Substitutions in a nanobody modelled against a DUF1828 protein

The target was a DUF1828 domain-containing protein from Companilactobacillus mishanensis, possibly a single domain of it: MDEPEYLVFPFEIKDFGKIKMRLIRNKGMVTLSDEGKVQMYVKNNDISQSVISHFLEKYKVKQHGKELFVIVPENELKMAKDRLLQAILGILVN

The binder started as this nanobody: EVQLVESGGGLVQAGGSLRLSCVASGISISGKLMAWYRQPPGNERDWVATITDDITFYADSVKGRFTVSRDNAKNTLYLQMNSLEPEDTATYYCWDNTDDIWGQGTLVTVSS

The two are predicted to dock like this:
């Protein structure tokens, strides 16, 4: 039985908290997800969707509903973590 | 294989300035998220500053006094520290998000 696995980054963003990513492993692929937390912040802070789209496109981050995520082969996890984190920070701190 | 080596720490009087360096080997820092942290004596490690490909941002306690930057040609991360205060006394570490690797630290002591 799989326990939830999270990556927690060692800094806090004012009015958002710590950035956490849900990590899901499946058949040699990994998914990193913000679980929709960024879009909740965006709505509450009136950040334009064009800003969000810019960073998602730049860092190759996918969106489904409110969820921001990346899916990559397991050997690409380190770089995918960096891409998703930079995209999130660009949205939150921009 | 991957190493981060901080340098530039030392003793400085309050109001003074220091520039810290973090030389990376085994990886390129270009375009990646890198950060500085510090650990005051007897306390936990605190975040100081982060640099991404797009932005820099800072802990409130250092905002306006500290500047993070990097030189991709030298594969080196910098922290310029101005208007130093005794509360800035700590061991300073650079951090590589991609590999979750820390340097060994460089000690900064600010005397009043």
């Amino acid at each position: 039985m799989d326990e939830p696995e999270y990556l927690v980054f060692p800094f806090e963003i004012k009015d958002f908290g710590k950035i956490k990513m849900r990590l899901i492993r499946n058949k040699g692929m990994v998914t990193l997800s913000d679980e929709g937390k960024v879009q909740m912040y965006v709505k509450n802070n009136d950040i334009s969707q064009s800003v969000i789209s810019h960073f998602l496109e730049k860092y190759k981050v996918k969106q489904h509903g409110k969820e921001l995520f990346v899916i990559v082969p397991e050997n690409e996890l380190k770089m995918a973590k960096d891409r998703l984190l930079q995209a999130i920070l660009g949205i939150l701190v921009n | 294989e991957v190493q981060l080596v901080e340098s530039g720490g030392g003793l400085v009087q309050a109001g003074g300035s220091l520039r810290l360096s973090c030389v990376a080997s085994g990886i390129s820092i270009s375009g990646k998220l890198m950060a500085w942290y510090r650990q005051p004596p007897g306390n936990e490690r605190d975040w100081v500053a982060t640099i991404t490909d797009d932005i820099t941002f800072y802990a409130d306690s250092v905002k306006g006094r500290f500047t993070v930057s990097r030189d991709n040609a030298k594969n080196t991360l910098y922290l310029q520290m101005n208007s130093l205060e005794p509360e800035d006394t700590a061991t300073y570490y650079c951090w590589d998000n991609t590999d979750d690797i820390w340097g060994q630290g460089t000690l900064v002591t600010v005397s009043s």

The site combined a target loop, Pro10 to Lys14, with helical surfaces carrying Phe55, Lys58 and Tyr59 and the stretch from Lys78 to Val93. The nanobody's framework lay against the loop, CDR2 reached toward the target's Lys58 and Leu89, CDR1 met its Asp82 and Gln86, and CDR3 sat by its Lys78 and Lys81. Numbering runs sequentially along each chain, without an antibody scheme.

The structures and binding outcomes here are all predictions, with no affinity measurements behind them. Each candidate was built on the best design so far, the reference, and compared with it.

The first candidate, T98V with D99N in CDR3, was predicted to boost binding. Binder Val98 kept threonine's packing on target Lys78 and its backbone hydrogen bond to Lys81, and added packing on Met79 and Asp82. Binder Asn99 traded a salt bridge with target Lys78 for a hydrogen bond. Replacing a hydroxyl with a methyl plausibly suited the neighbouring methionine, though neither substitution was tested alone. This became the reference.

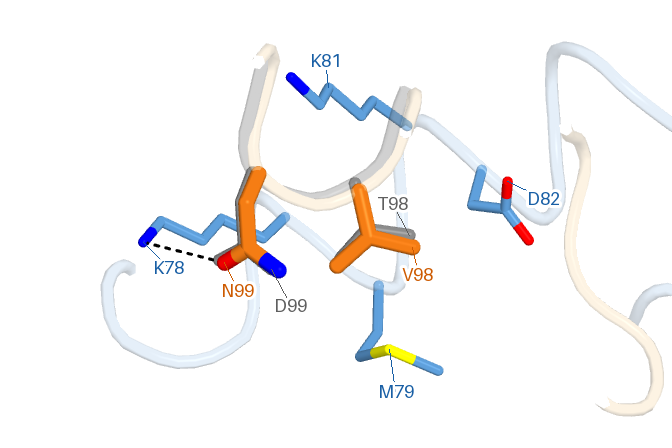
T98V and D99N beside target Lys78, Met79, Lys81 and Asp82, with old side chains gray, new ones orange and target residues blue. Each close-up shows one of several predicted models, with close polar atoms joined by dashes; the discussion ignores those that don't recur across predictions.

Combining L33M, D53E and V98M was expected to hurt badly. In CDR1, binder Met33 reached target Phe11 but gave up packing on Gln86. In CDR2, binder Glu53 lost the salt bridge to target Lys58 despite keeping the charge. Binder Met98 retained valine's partners, but nearby Asn97 lost its hydrogen bond to target Asp82. The lost polar links may have outweighed the new packing.

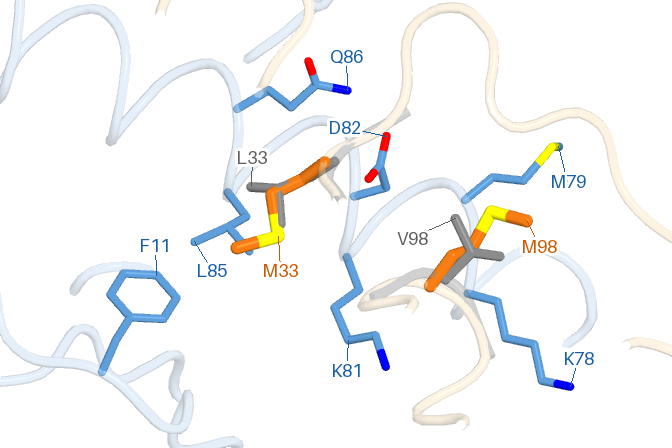
V98M and L33M near target Phe11, Met79, Asp82, Leu85 and Gln86.

The CDR2 pair D53L and I55N was inferior by the score. Binder Leu53 rested on target Tyr59 but could not pair with Lys58, while binder Asn55 abandoned isoleucine's contacts with target Leu89 and Val93. Between them, binder Asp54 lost touch with target Phe55 and Tyr59, suggesting a generally loosened loop.

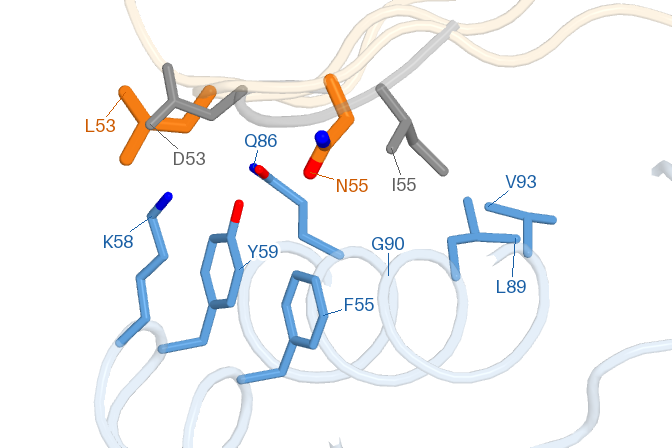
D53L and I55N with target Phe55, Lys58, Tyr59, Leu89 and Val93.

G31N with V98Y was predicted to be deleterious. Binder Asn31 kept glycine's backbone hydrogen bond to target Gln86, and binder Tyr98 touched the same residues as valine. Elsewhere, binder Lys32 came away from target Met79 while a little packing was gained, so the contacts offered no clear explanation.

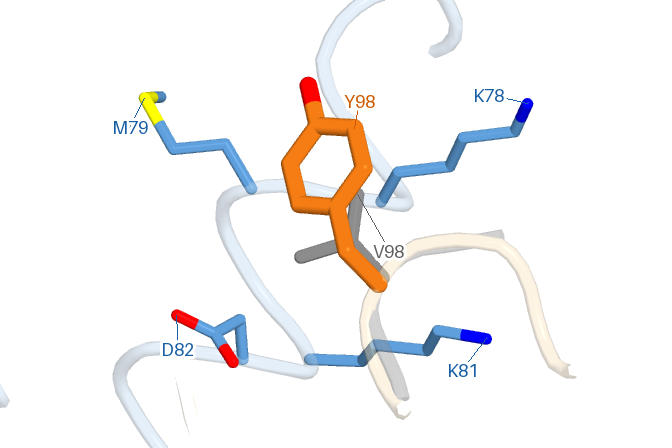
V98Y beside target Lys78, Met79, Lys81 and Asp82.

Next came K32V and V98R, predicted to diminish binding. The short binder Val32 no longer lay against target Met79. Binder Arg98 formed a salt bridge with target Asp82, but its backbone bond to Lys81 disappeared, as did the bond from binder Asn99 to target Lys78. The new charge pair apparently did not cover these losses.

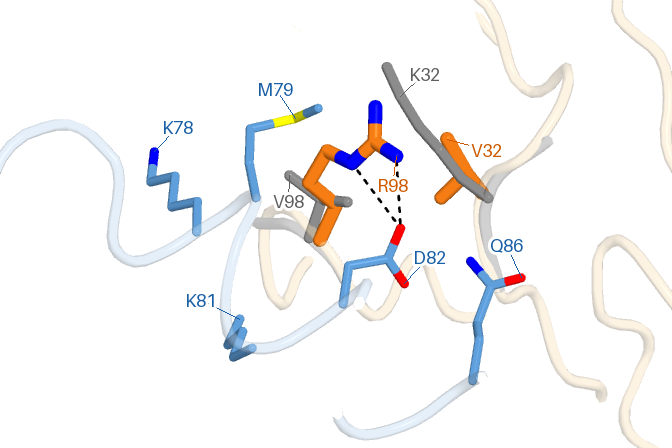
V98R and K32V near target Lys78, Met79, Lys81 and Asp82.

A candidate carrying K32F, D53E and I55F scored as inferior. Both new rings extended their packing, binder Phe32 to target Asp82 and binder Phe55 to target Gly90. However, binder Glu53 again missed target Lys58, and binder Asp54 stopped packing on target Tyr59. Glutamate's extra methylene may have misplaced the charge.

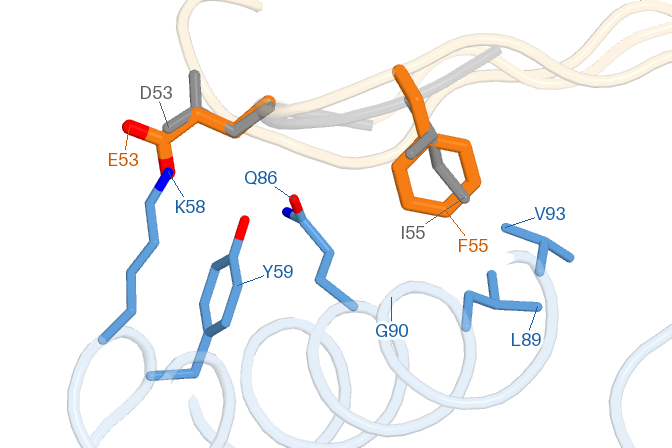
I55F and D53E with target Lys58, Tyr59, Leu89, Gly90 and Val93.

For T50V and D54W, both in CDR2, the prediction was strongly deleterious. Binder Val50 found target Phe11, where threonine had made no lasting contact. Binder Trp54 still lay on target Phe55 and Tyr59, but lost aspartate's packing and salt bridge with Lys58 and its hydrogen bond to Tyr59. The bulky indole was the likelier culprit, though it was not isolated.

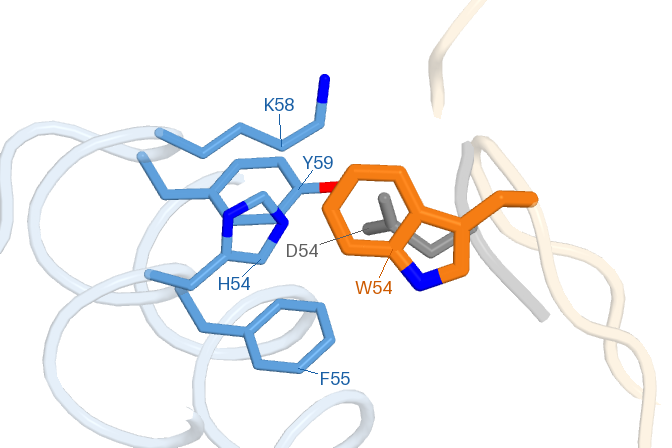
D54W against target His54, Phe55, Lys58 and Tyr59.

D53E and I55F returned alongside N99D, and the set was expected to hurt. Binder Asp99 restored the salt bridge to target Lys78, binder Phe55 again added target Gly90, and contacts grew around target Phe9 and Phe11. Yet binder Glu53 still lacked the bridge to target Lys58, and binder Asp54 lost its packing on target Phe55 and Tyr59, pointing again to a poorer CDR2 fit.

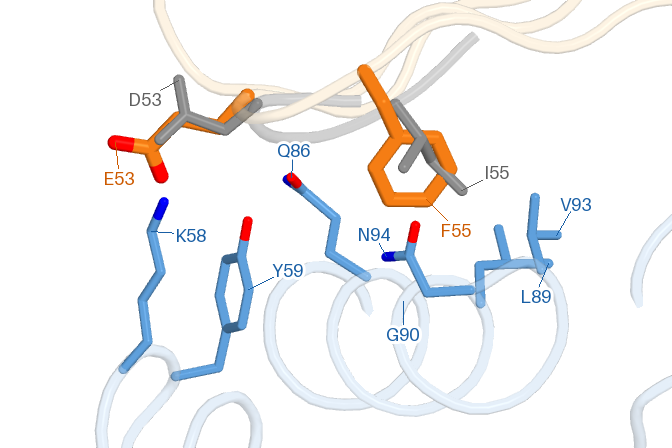
I55F and D53E near target Lys58, Tyr59, Leu89, Val93 and Asn94.

D54V with V98D was predicted to diminish binding sharply. No reliable complex emerged, so the new contacts were unknown. Valine at binder position 54 could not reproduce the salt bridge with target Lys58, and an aspartate at binder position 98 might have been repelled by target Asp82.

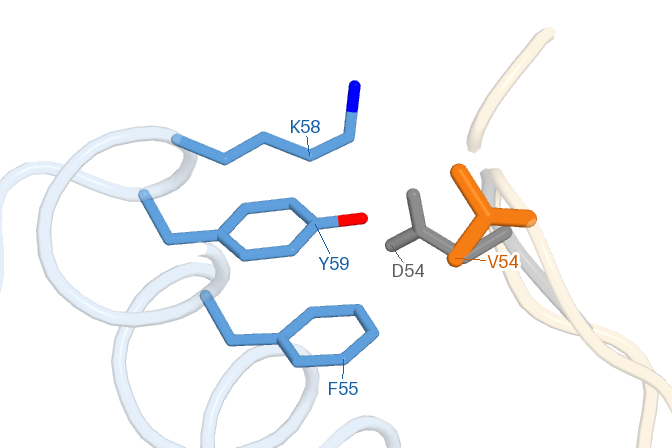
D54V with target Phe55, Lys58 and Tyr59.

T50K and V98A together were far inferior by the score. Here too the binder could not be placed with confidence. Its Lys50 may have brought a charge too near the ring of target Phe11, while its Ala98 offered less surface to target Lys78, Met79 and Asp82.

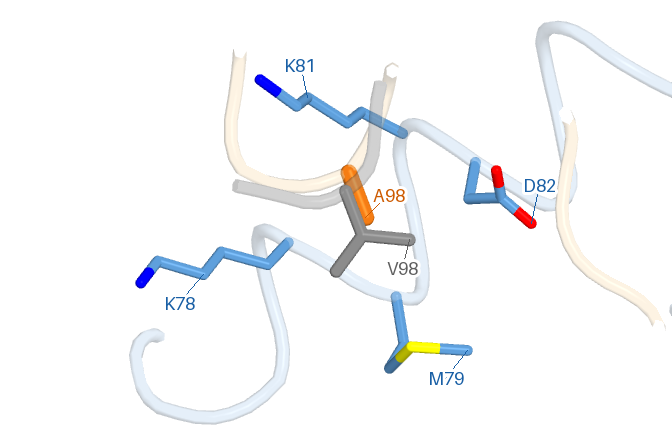
V98A beside target Lys78, Met79, Lys81 and Asp82.

The pairing of K32R and T50I was predicted to be beneficial. Binder Arg32 only grazed target Met79, Asp82 and Gln86, whereas lysine had packed on Met79. Binder Ile50 gained contact with target Phe11. That hydrophobic contact was the more obvious source of the gain, although valine had made it too, in a candidate that fared badly with D54W. Both substitutions entered the reference.

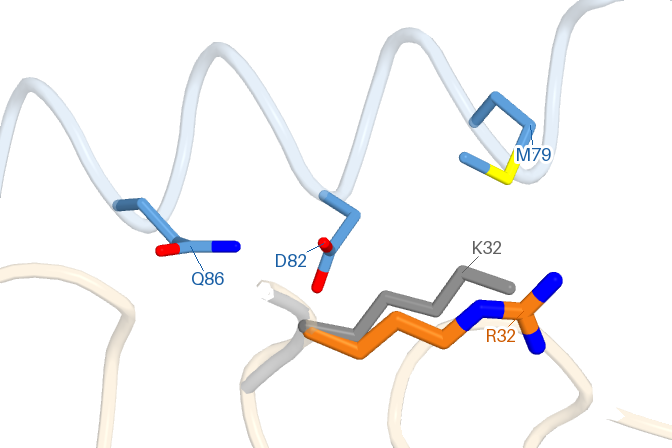
K32R near target Met79, Asp82 and Gln86.

Three CDR2 substitutions, D54L, I55N and F57I, were expected to help. Binder Leu54 gave up the salt bridge but kept packing on target Phe55, Lys58 and Tyr59, hydrogen-bonding to Tyr59 through the backbone. Binder Asn55 made only glancing contact, while binder Ile57 exchanged target Ile13 for Leu89 and kept Val93. Binder Trp47 also gained a bond to the backbone of target Glu12. Leucine plausibly suited the aromatic patch, and Ile57 may have covered what position 55 vacated, as had not happened in the earlier I55N candidate. All three were carried forward.

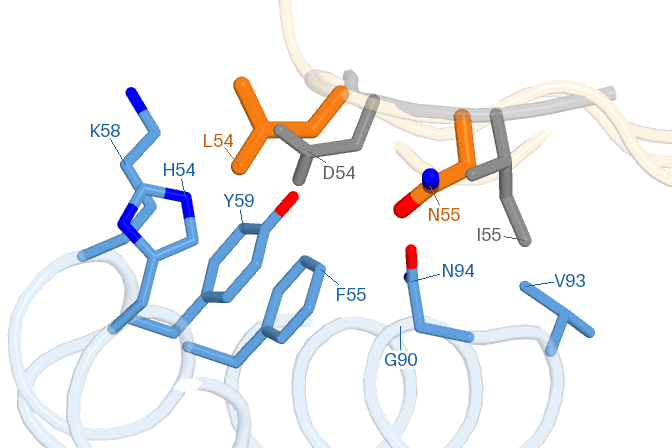
D54L and I55N with target Phe55, Lys58, Tyr59, Gly90 and Val93.

L33N, L54R and N97H were predicted to be highly deleterious in combination. No dependable pose was found. The binder had lost leucines that packed on target Leu85 and Tyr59, along with the asparagine that bonded to target Asp82, and its Arg54 might have repelled target Lys58.

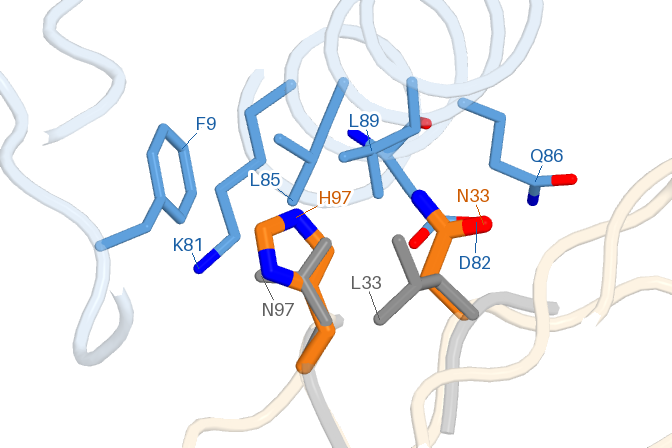
N97H and L33N, laid onto the earlier design's pose, near target Phe9, Lys81, Asp82, Leu85 and Gln86.

In CDR3, W95V with N97Y was expected to hurt severely. Binder Val95 lost tryptophan's hold on target Pro10 and Phe11. Binder Tyr97 moved onto those residues, leaving Phe9 and surrendering asparagine's hydrogen bonds to Lys81 and Asp82. Binder Leu33 also lost its backbone bond to target Asp82. Relocating a ring seemed a poor substitute for that network.

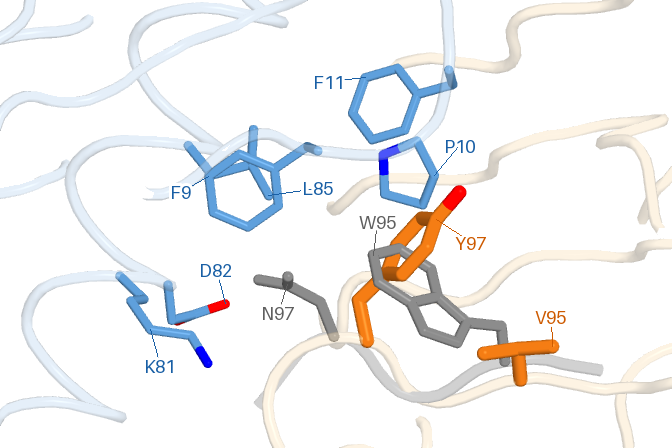
N97Y and W95V among target Phe9, Pro10, Phe11, Lys81 and Asp82.

With L33V as its partner, N97Y gave a candidate that scored far below the reference. Binder Val33 preserved leucine's contacts. Binder Tyr97 now packed on target Phe9, Lys81, Asp82 and Leu85 and bonded to Lys81, but again lacked the hydrogen bond to Asp82. CDR2 also shed packing on target Phe55, Lys58 and Tyr59, so the larger ring may have shifted the whole binder.

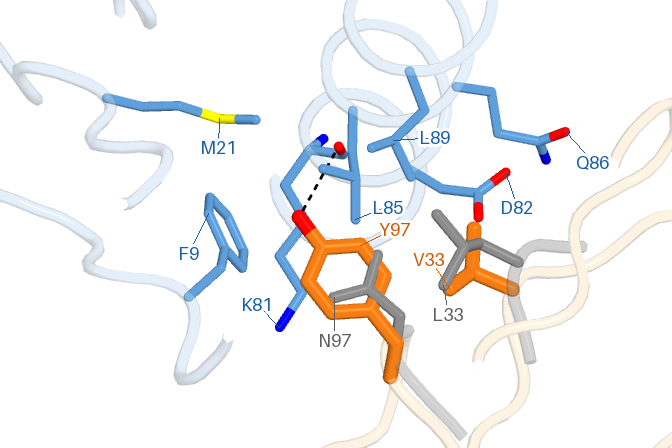
N97Y and L33V with target Phe9, Lys81, Asp82, Leu85 and Gln86.

A steep drop in binding was predicted for D53W with N97G. Without a trustworthy pose, only chemistry could suggest why. Binder Trp53 could not form the salt bridge to target Lys58, and binder Gly97 had no side chain to offer target Phe9 or Asp82.

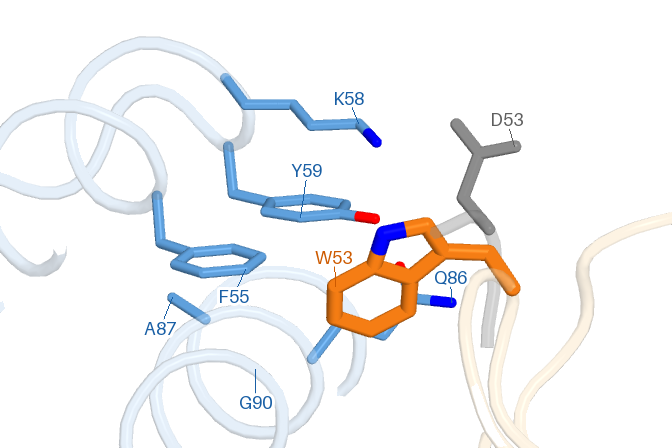
D53W near target Phe55, Lys58, Tyr59 and Gln86.

D53Q with L54A was predicted to be roughly neutral. Binder Gln53 lost the salt bridge but kept its packing on target Lys58 and Tyr59 and its backbone bond to Gln86. Binder Ala54 lost packing on target Phe55 and Tyr59 while retaining the backbone bond to Tyr59, and binder Asn55 settled onto target Val93. Neither the bridge nor leucine's bulk therefore seemed essential in this setting. The reference stayed unchanged.

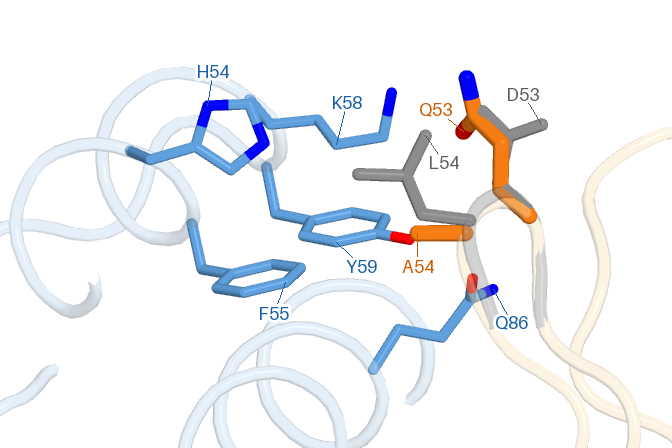
D53Q and L54A with target Phe55, Lys58, Tyr59 and Gln86.

The best design overall carried K32R, T50I, D54L, I55N, F57I, T98V and D99N. It was far superior to the start by the score, and its interface was modelled with confidence: EVQLVESGGGLVQAGGSLRLSCVASGISISGRLMAWYRQPPGNERDWVAIITDLNTIYADSVKGRFTVSRDNAKNTLYLQMNSLEPEDTATYYCWDNVNDIWGQGTLVTVSS

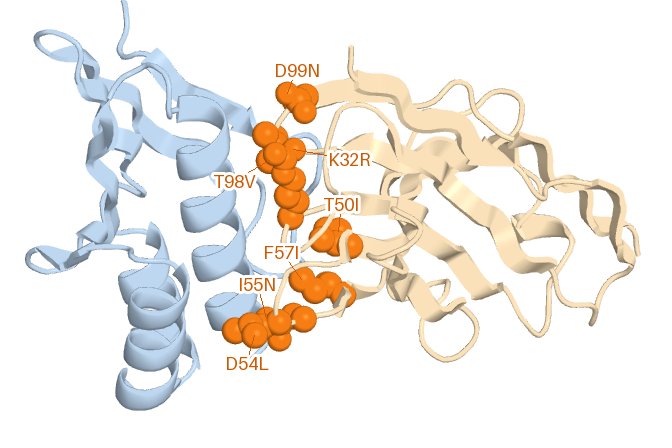
The final complex, with the target pale blue, the binder pale orange and side chains that differ from the start as orange spheres.

What did this target want? The predictions favored hydrophobic cover for its Pro10 and Phe11, supplied by binder Tyr37, Trp47, Ile50, Trp95 and Trp102, with binder Asp60 pairing with target Lys14 alongside. On the helices, they favored medium aliphatic side chains: binder Leu33 on target Leu85 and Gln86, binder Ile57 on target Leu89 and Val93, and binder Val98 by target Met79. Backbone hydrogen bonds to target Lys81, Asp82 and Gln86 ran through this surface. A compact amide at binder position 97, bonding to target Asp82, looked especially worth keeping, since every candidate that replaced it fared much worse.

Facing target Lys58 and Tyr59, the predictions favored binder Asp53 and Leu54, although glutamine and alanine together did about as well, so salt bridges there appeared negotiable. They disfavored candidates with glutamate, leucine or tryptophan at binder position 53, tryptophan, valine or arginine at 54, lysine at 50, valine at 95, or large, charged or very small residues at 98. Because substitutions always came in groups, these preferences remain inferences about combinations.